Client: The target is a DUF4440 domain-containing protein from a Cyclobacteriaceae bacterium: MKRITYLMMLAAFAFSCVPEDKFDKATIEQEVRLMLNAYDDSVRTKGLEGEFDFLDNSDEFYWVPPGYKYAINFDSVASILRQTAPQLSYITNEWDTLRVQALSKNYASFSGVVKSVVVTSSNDTIRTKLSETGLAVKRKTGWKLLSGQTNVVR

The starting nanobody, numbered sequentially, is: QVQLVESGGGLVQPGGSLRLSCAASGFKLKFGINSWVRQAPGEGFEWVSSIDPFGDTDDGDSAKGRFTTSRDDAKNTLYLQMSNLQPEDTGVYYCATQHGVVLGVDLYSWGQGTQVTVSS

Here is the predicted structure of the unmutated complex.
Amino acid sequence: MKRITYLMMLAAFAFSCVPEDKFDKATIEQEVRLMLNAYDDSVRTKGLEGEFDFLDNSDEFYWVPPGYKYAINFDSVASILRQTAPQLSYITNEWDTLRVQALSKNYASFSGVVKSVVVTSSNDTIRTKLSETGLAVKRKTGWKLLSGQTNVVR
Amino acid sequence: QVQLVESGGGLVQPGGSLRLSCAASGFKLKFGINSWVRQAPGEGFEWVSSIDPFGDTDDGDSAKGRFTTSRDDAKNTLYLQMSNLQPEDTGVYYCATQHGVVLGVDLYSWGQGTQVTVSS
């Protein structure tokens, strides 16, 4: 009786310690790096309109733009992008540093420094370094940016 | 085509008041951080005040207690109410806006400026 009870308790303990959901961290991190590079390529070729394929259009989305005190939702970000896009003739963003960490099969965090070069429609060239930190989510349509913050690096 | 046009400057006596306006077209001020900046003769630029998309204001030392920044979203116009003006407030007043930036762009647009002269 006591030995059988002990074995059942050990089996229950081992059962409650079933390993977490397995996912290949390296594969997820590679997928997110590919998405972040595709995001940069889309912006370079399409301008700011190229961002829309990579932003999660949902009620869960939020972002803190440079200088903002509070996060804004998808509709506000979309309005800013549409308003700003015609003012740029050229934009490149390139990751100077980039760290990606898989959190699960559907979520990853990223953080890095972006080197941004913008040519305005009036032919002014602006070079900026930005610090970007955020979350990516995997949807049916691929990896998307879910939330985060952008700051200007001095 | 983005434009910022300042108006309301002029000559005023010490202790007087002025209200500056900055009318924006080609974009909406409420989607950016909007600022007043001034330049006195022979001096560099001095930040006066700012208002953010949420209506929160931040004032420079020269503006505290005397100047009030506001924005009318329906008219797409930024205002600076200046009171108790002194000769040291003489200069060209510019409005500037940081366009809201997501994911890698930070832009400013500037107006042409409006002259404020405080003298007896």

Consultant: Every structure and outcome here is a computed prediction, not a measurement.

Client: Is V105Q a gain or a loss for binding?

Consultant: A predicted loss. In the binder's CDR3, Val105 rests against the target's Leu88, whereas glutamine only grazes the target's Val118 and Ile126, and the pose shifts. A polar amide probably suits these greasy neighbours poorly. The starting design remains our template.

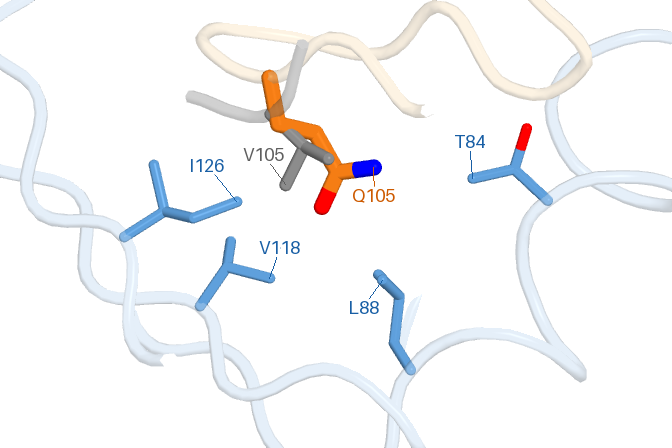
V105Q near target Thr84, Leu88, Val118 and Ile126, with the old binder overlaid on the new pose (old side chain gray, new orange, target blue). In every panel, a dashed line is a polar contact in that particular model; the discussion ignores those that don't recur across predictions.

Client: Would P53V make binding worse or better?

Consultant: Worse, in the model, so proline stays. Both residues lie against the target's Tyr68, leaving the contacts uninformative. Proline's rigid ring may help shape CDR2.

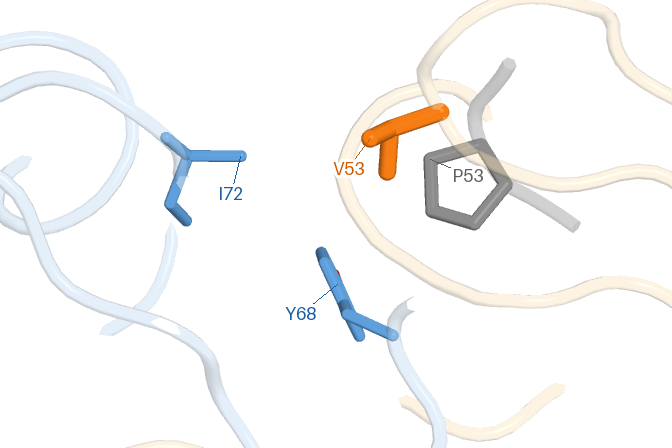
P53V beside target Tyr68 and Ile72.

Client: Which binds more tightly, D52N+H99F or the template?

Consultant: The template, by prediction. In CDR2, Asn52 trades aspartate's glancing contact with the target's Lys69 for a hydrogen bond to its Tyr70. In CDR3, phenylalanine cannot make histidine's hydrogen bond to the target's Gln87 and merely brushes its Gln83 and Thr84. That lost bond may matter, but either edit could be responsible.

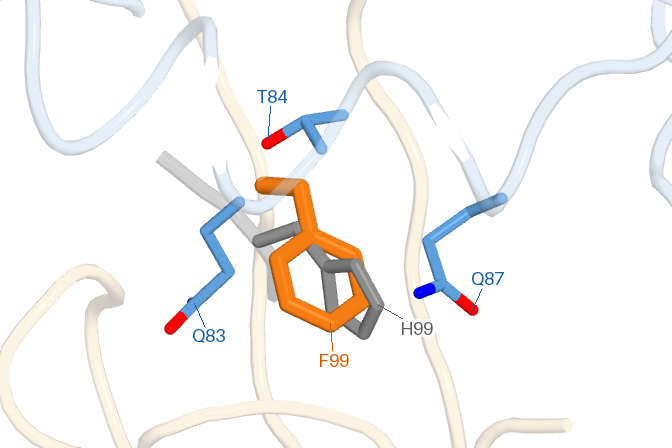
H99F near target Gln83, Thr84 and Gln87.

Client: Does I33H make the association less stable?

Consultant: No, predicted stability is about the same. CDR1's Ile33 touches the target's Gly67 and Tyr68. Histidine gives up the tyrosine contact but hydrogen-bonds to the glycine's backbone, perhaps an even trade. The template keeps isoleucine.

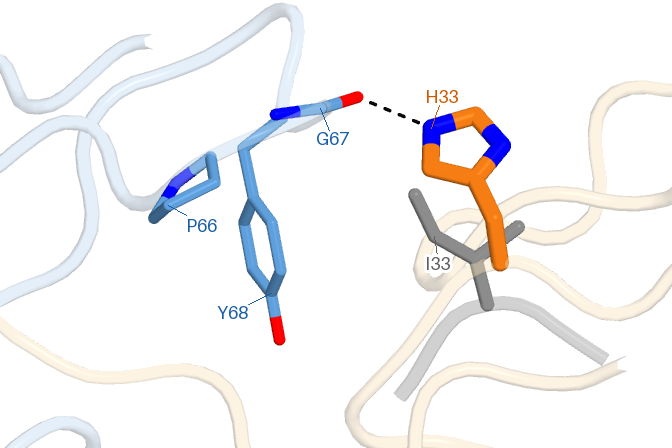
I33H beside target Pro66, Gly67 and Tyr68.

Client: Is Q98R an improvement on the template?

Consultant: Yes, a predicted improvement, and it becomes the template. Gln98 in CDR3 hydrogen-bonds to the backbone of the target's Pro66, while arginine lies against that proline instead. The binder's Phe31 also gains contact with the target's Ser76. No salt bridge appears, so the benefit may come from fit more than charge.

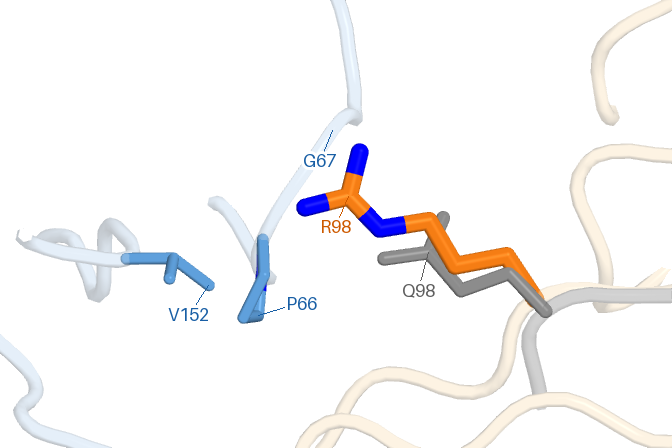
Q98R near target Pro66, Gly67 and Val152.

Client: Does V102P+L103S hold onto the target as well as before?

Consultant: Yes, and the model expects an even better hold, so both edits carry forward. Pro102 keeps valine's contacts with the target's Leu55, Trp63 and Val77, while its backbone hydrogen bond switches from the target's Tyr39 to Thr150.

The binder's Leu103 sits among the target's Tyr39, Trp95, Glu132 and Leu145. Serine instead hydrogen-bonds to the target's Glu51, and its backbone bonds to Tyr39, Glu51 and Asn93. Proline may stiffen the CDR3 tip while little serine lets the backbone approach polar partners, but their contributions cannot be separated.

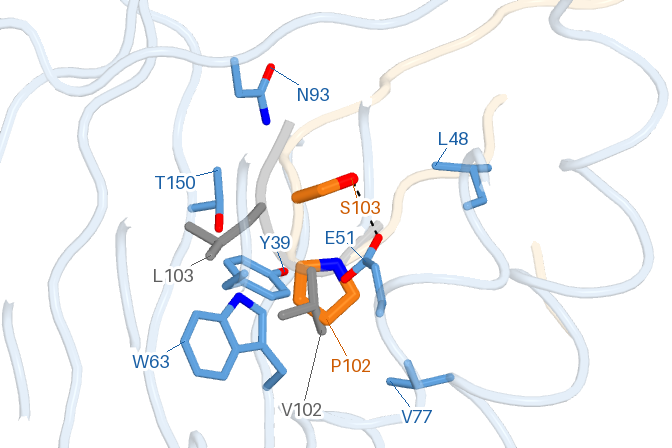
V102P+L103S among target Tyr39, Leu48, Glu51, Trp63, Val77, Asn93 and Thr150.

Client: Is V101T a gain or a loss?

Consultant: A predicted gain, and the template adopts it. CDR3's Val101 nestles against the target's Leu48, Ile80 and Leu81. Threonine, similar in shape, retains the leucines, lets go of the isoleucine and hydrogen-bonds to the target's Glu51. Its methyl and hydroxyl seem well matched to a greasy site with an acidic edge.

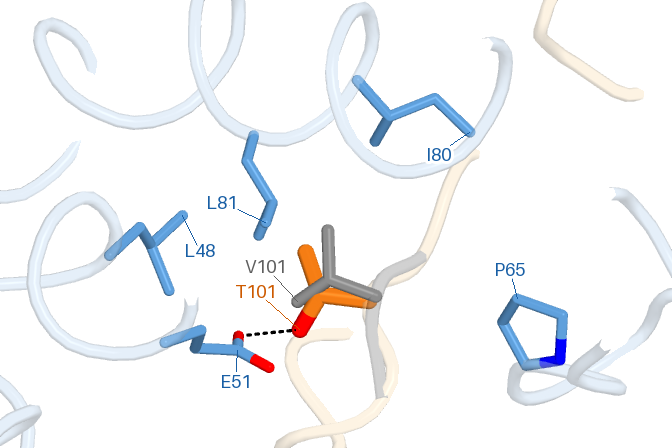
V101T among target Leu48, Glu51, Pro65, Ile80 and Leu81.

Client: Would F27Y+G100S make binding worse or better?

Consultant: Worse, the prediction says, so neither is kept. Either ring at CDR1 position 27 leans on the target's Gln83. In CDR3, Ser100 presses against the target's Pro65, Pro66 and Tyr68, replacing glycine's backbone hydrogen bond to Tyr68 with a bond to Pro66's backbone. The binder's Pro102 also loses the target's Leu55. A side chain here may nudge the loop aside, though F27Y could contribute.

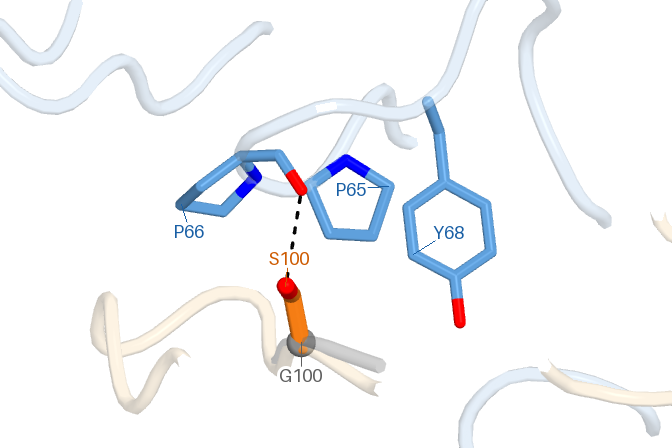
G100S beside target Pro65, Pro66 and Tyr68.

Client: Which binds more tightly, K28E+H99R or the template?

Consultant: The mutant is predicted to, and it becomes the template. In CDR1, Glu28 preserves lysine's contact and backbone bond with the target's Gln83 and adds a side-chain hydrogen bond. His99, which in the outgoing template bonds to the target's Thr84, gives way to an arginine that runs along the target's Ile80 and bonds to its Gln87. Both edits plausibly suit this glutamine-bearing helix, and neither earns sole credit.

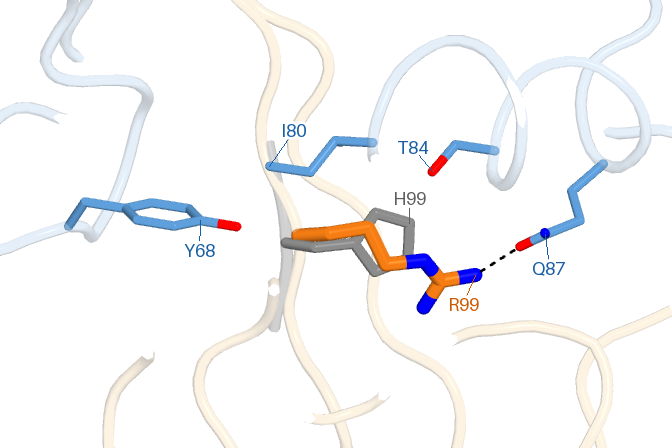
H99R near target Tyr68, Ile80, Thr84 and Gln87.

Client: Does P102D+S103E make the association less stable?

Consultant: Yes, far less stable in the prediction, and the pair is dropped. The mutant cannot be placed reliably, so its contacts are unknown. Judging from the template, aspartate would put a charge against the target's hydrophobic Leu55, Trp63 and Val77, and glutamate would face its like-charged Glu51. Either could be costly.

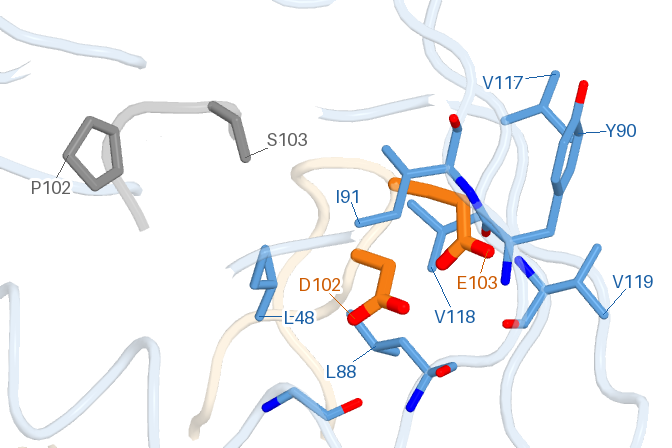
P102D+S103E overlaid on the earlier pose, with target Leu48, Ala85, Leu88, Tyr90, Ile91, Val117, Val118 and Val119.

Client: Is F54V an improvement?

Consultant: No, they are computed as roughly equal, and phenylalanine stays. CDR2's Phe54 covers the target's Tyr70 and Ile72, while the smaller valine reaches only the tyrosine. The isoleucine contact appears dispensable.

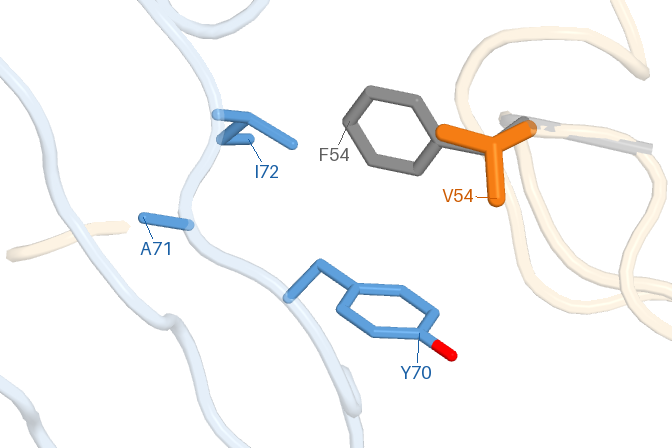
F54V beside target Tyr70, Ala71 and Ile72.

Client: Does P102R hold on as well as the template?

Consultant: No, its modelled hold is weaker, so proline remains. Arginine forms salt bridges with the target's Asp40 and Glu132 and touches its Tyr39, Trp63 and Leu145, but abandons Leu55, Val77 and the backbone bond to Thr150. The binder's neighbouring Thr101 also loses the target's Leu48 and Glu51. The salt bridges apparently cannot repay that disruption.

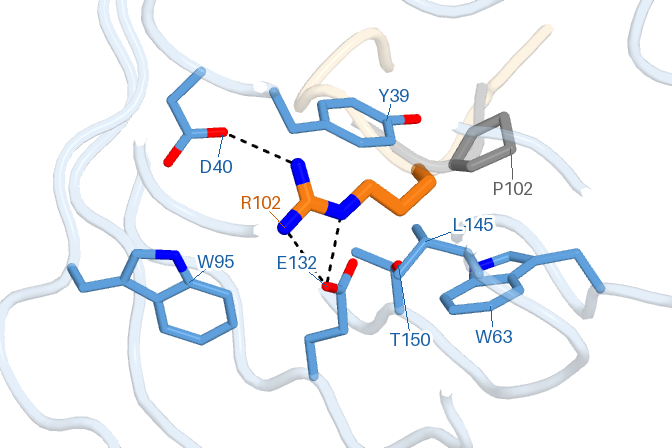
P102R among target Tyr39, Asp40, Trp63, Trp95, Glu132, Leu145 and Thr150.

Client: Is R98Y+T101R a gain or a loss?

Consultant: A large predicted loss, leaving the template unchanged. Arg98 by now only skims the target, whereas tyrosine settles against the target's Pro66 and Tyr68 and bonds to the proline's backbone. Arg101 keeps the target's Leu48 and Leu81 and turns threonine's bond with Glu51 into a salt bridge. However, the binder's Ser103 loses its backbone bond to the target's Tyr39, and its Arg99 leaves Ile80. Extra bulk may distort CDR3, though which edit matters is unresolved.

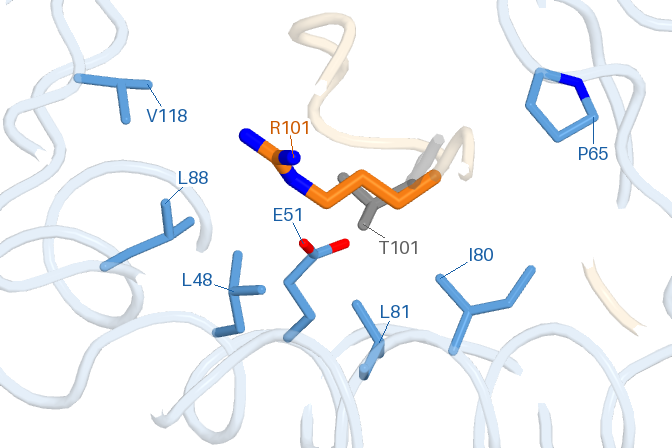
T101R among target Leu48, Glu51, Pro65, Ile80, Leu81, Leu88 and Val118.

Client: Would G26H make binding worse or better?

Consultant: Neither, by prediction, so glycine stays. CDR1's Gly26 hardly reaches the target's Gln83 and Gln87, and histidine only grazes Gln83. The position seems too peripheral to matter.

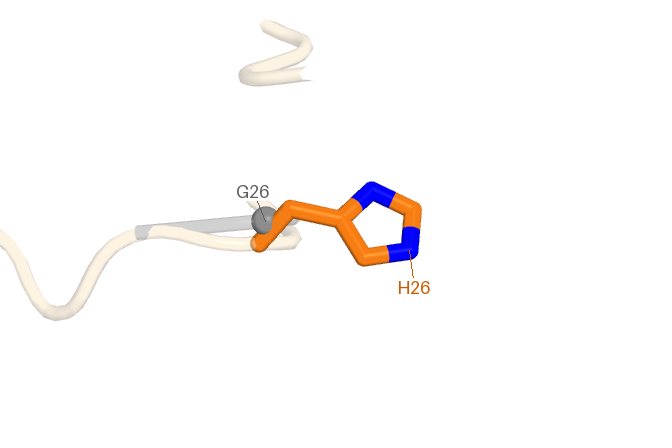
G26H, with no target residue near enough to draw.

Client: Which binds more tightly, G26F or the template?

Consultant: Their predicted binding looks equivalent, and glycine stays again. Like glycine, phenylalanine just brushes the target's Gln83 and Gln87, apparently finding little surface for its ring. The binder's Leu107 moves from the target's Gln87 to Leu88 without evident benefit.

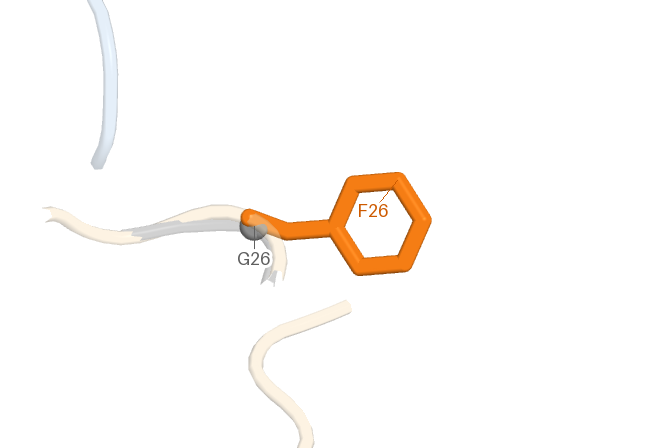
G26F, with no target residue close enough to show.

Client: Which design comes out best overall?

Consultant: The one carrying K28E+Q98R+H99R+V101T+V102P+L103S, predicted to bind far better than the start, with a confidently modelled interface: QVQLVESGGGLVQPGGSLRLSCAASGFELKFGINSWVRQAPGEGFEWVSSIDPFGDTDDGDSAKGRFTTSRDDAKNTLYLQMSNLQPEDTGVYYCATRRGTPSGVDLYSWGQGTQVTVSS

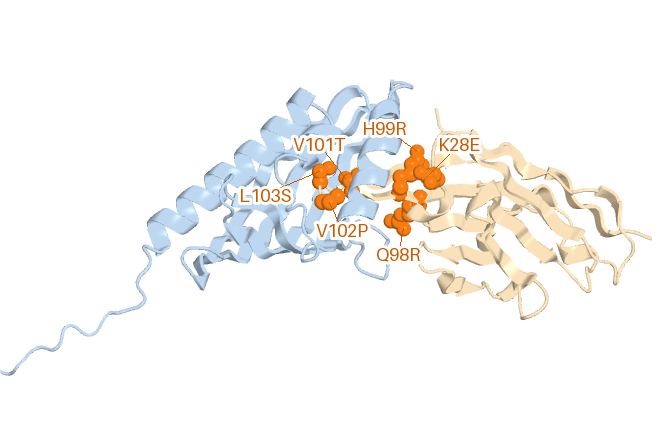
The final complex, with the target pale blue, the binder pale orange and the changed side chains as orange spheres.

Client: What does this target want from a binder?

Consultant: The predictions favor a compact CDR3 tip. That means glycine at 100, threonine at 101 between the target's leucines and Glu51, proline at 102 against its Leu55, Trp63 and Val77, and a small, polar serine at 103 bonding to Glu51. Hydrophobic valine suits 105, beside the target's Leu88.

Around that core, they favor arginine at 98 and hydrogen-bonding side chains at 28 and 99 for the target's Gln83 and Gln87. The binder's Phe31 and Pro53 rest on the target's Ile80 and Tyr68 respectively, while its Asp56 and Asp58 pair with Lys69. Positions 26, 33 and 54 tolerate the replacements tried.

They disfavor glutamine at 105, valine at 53 and acids together at 102 and 103. Mutants with arginine at 101 or 102 also fare worse despite new salt bridges, which suggests preserving the loop's fit before adding charge pairs.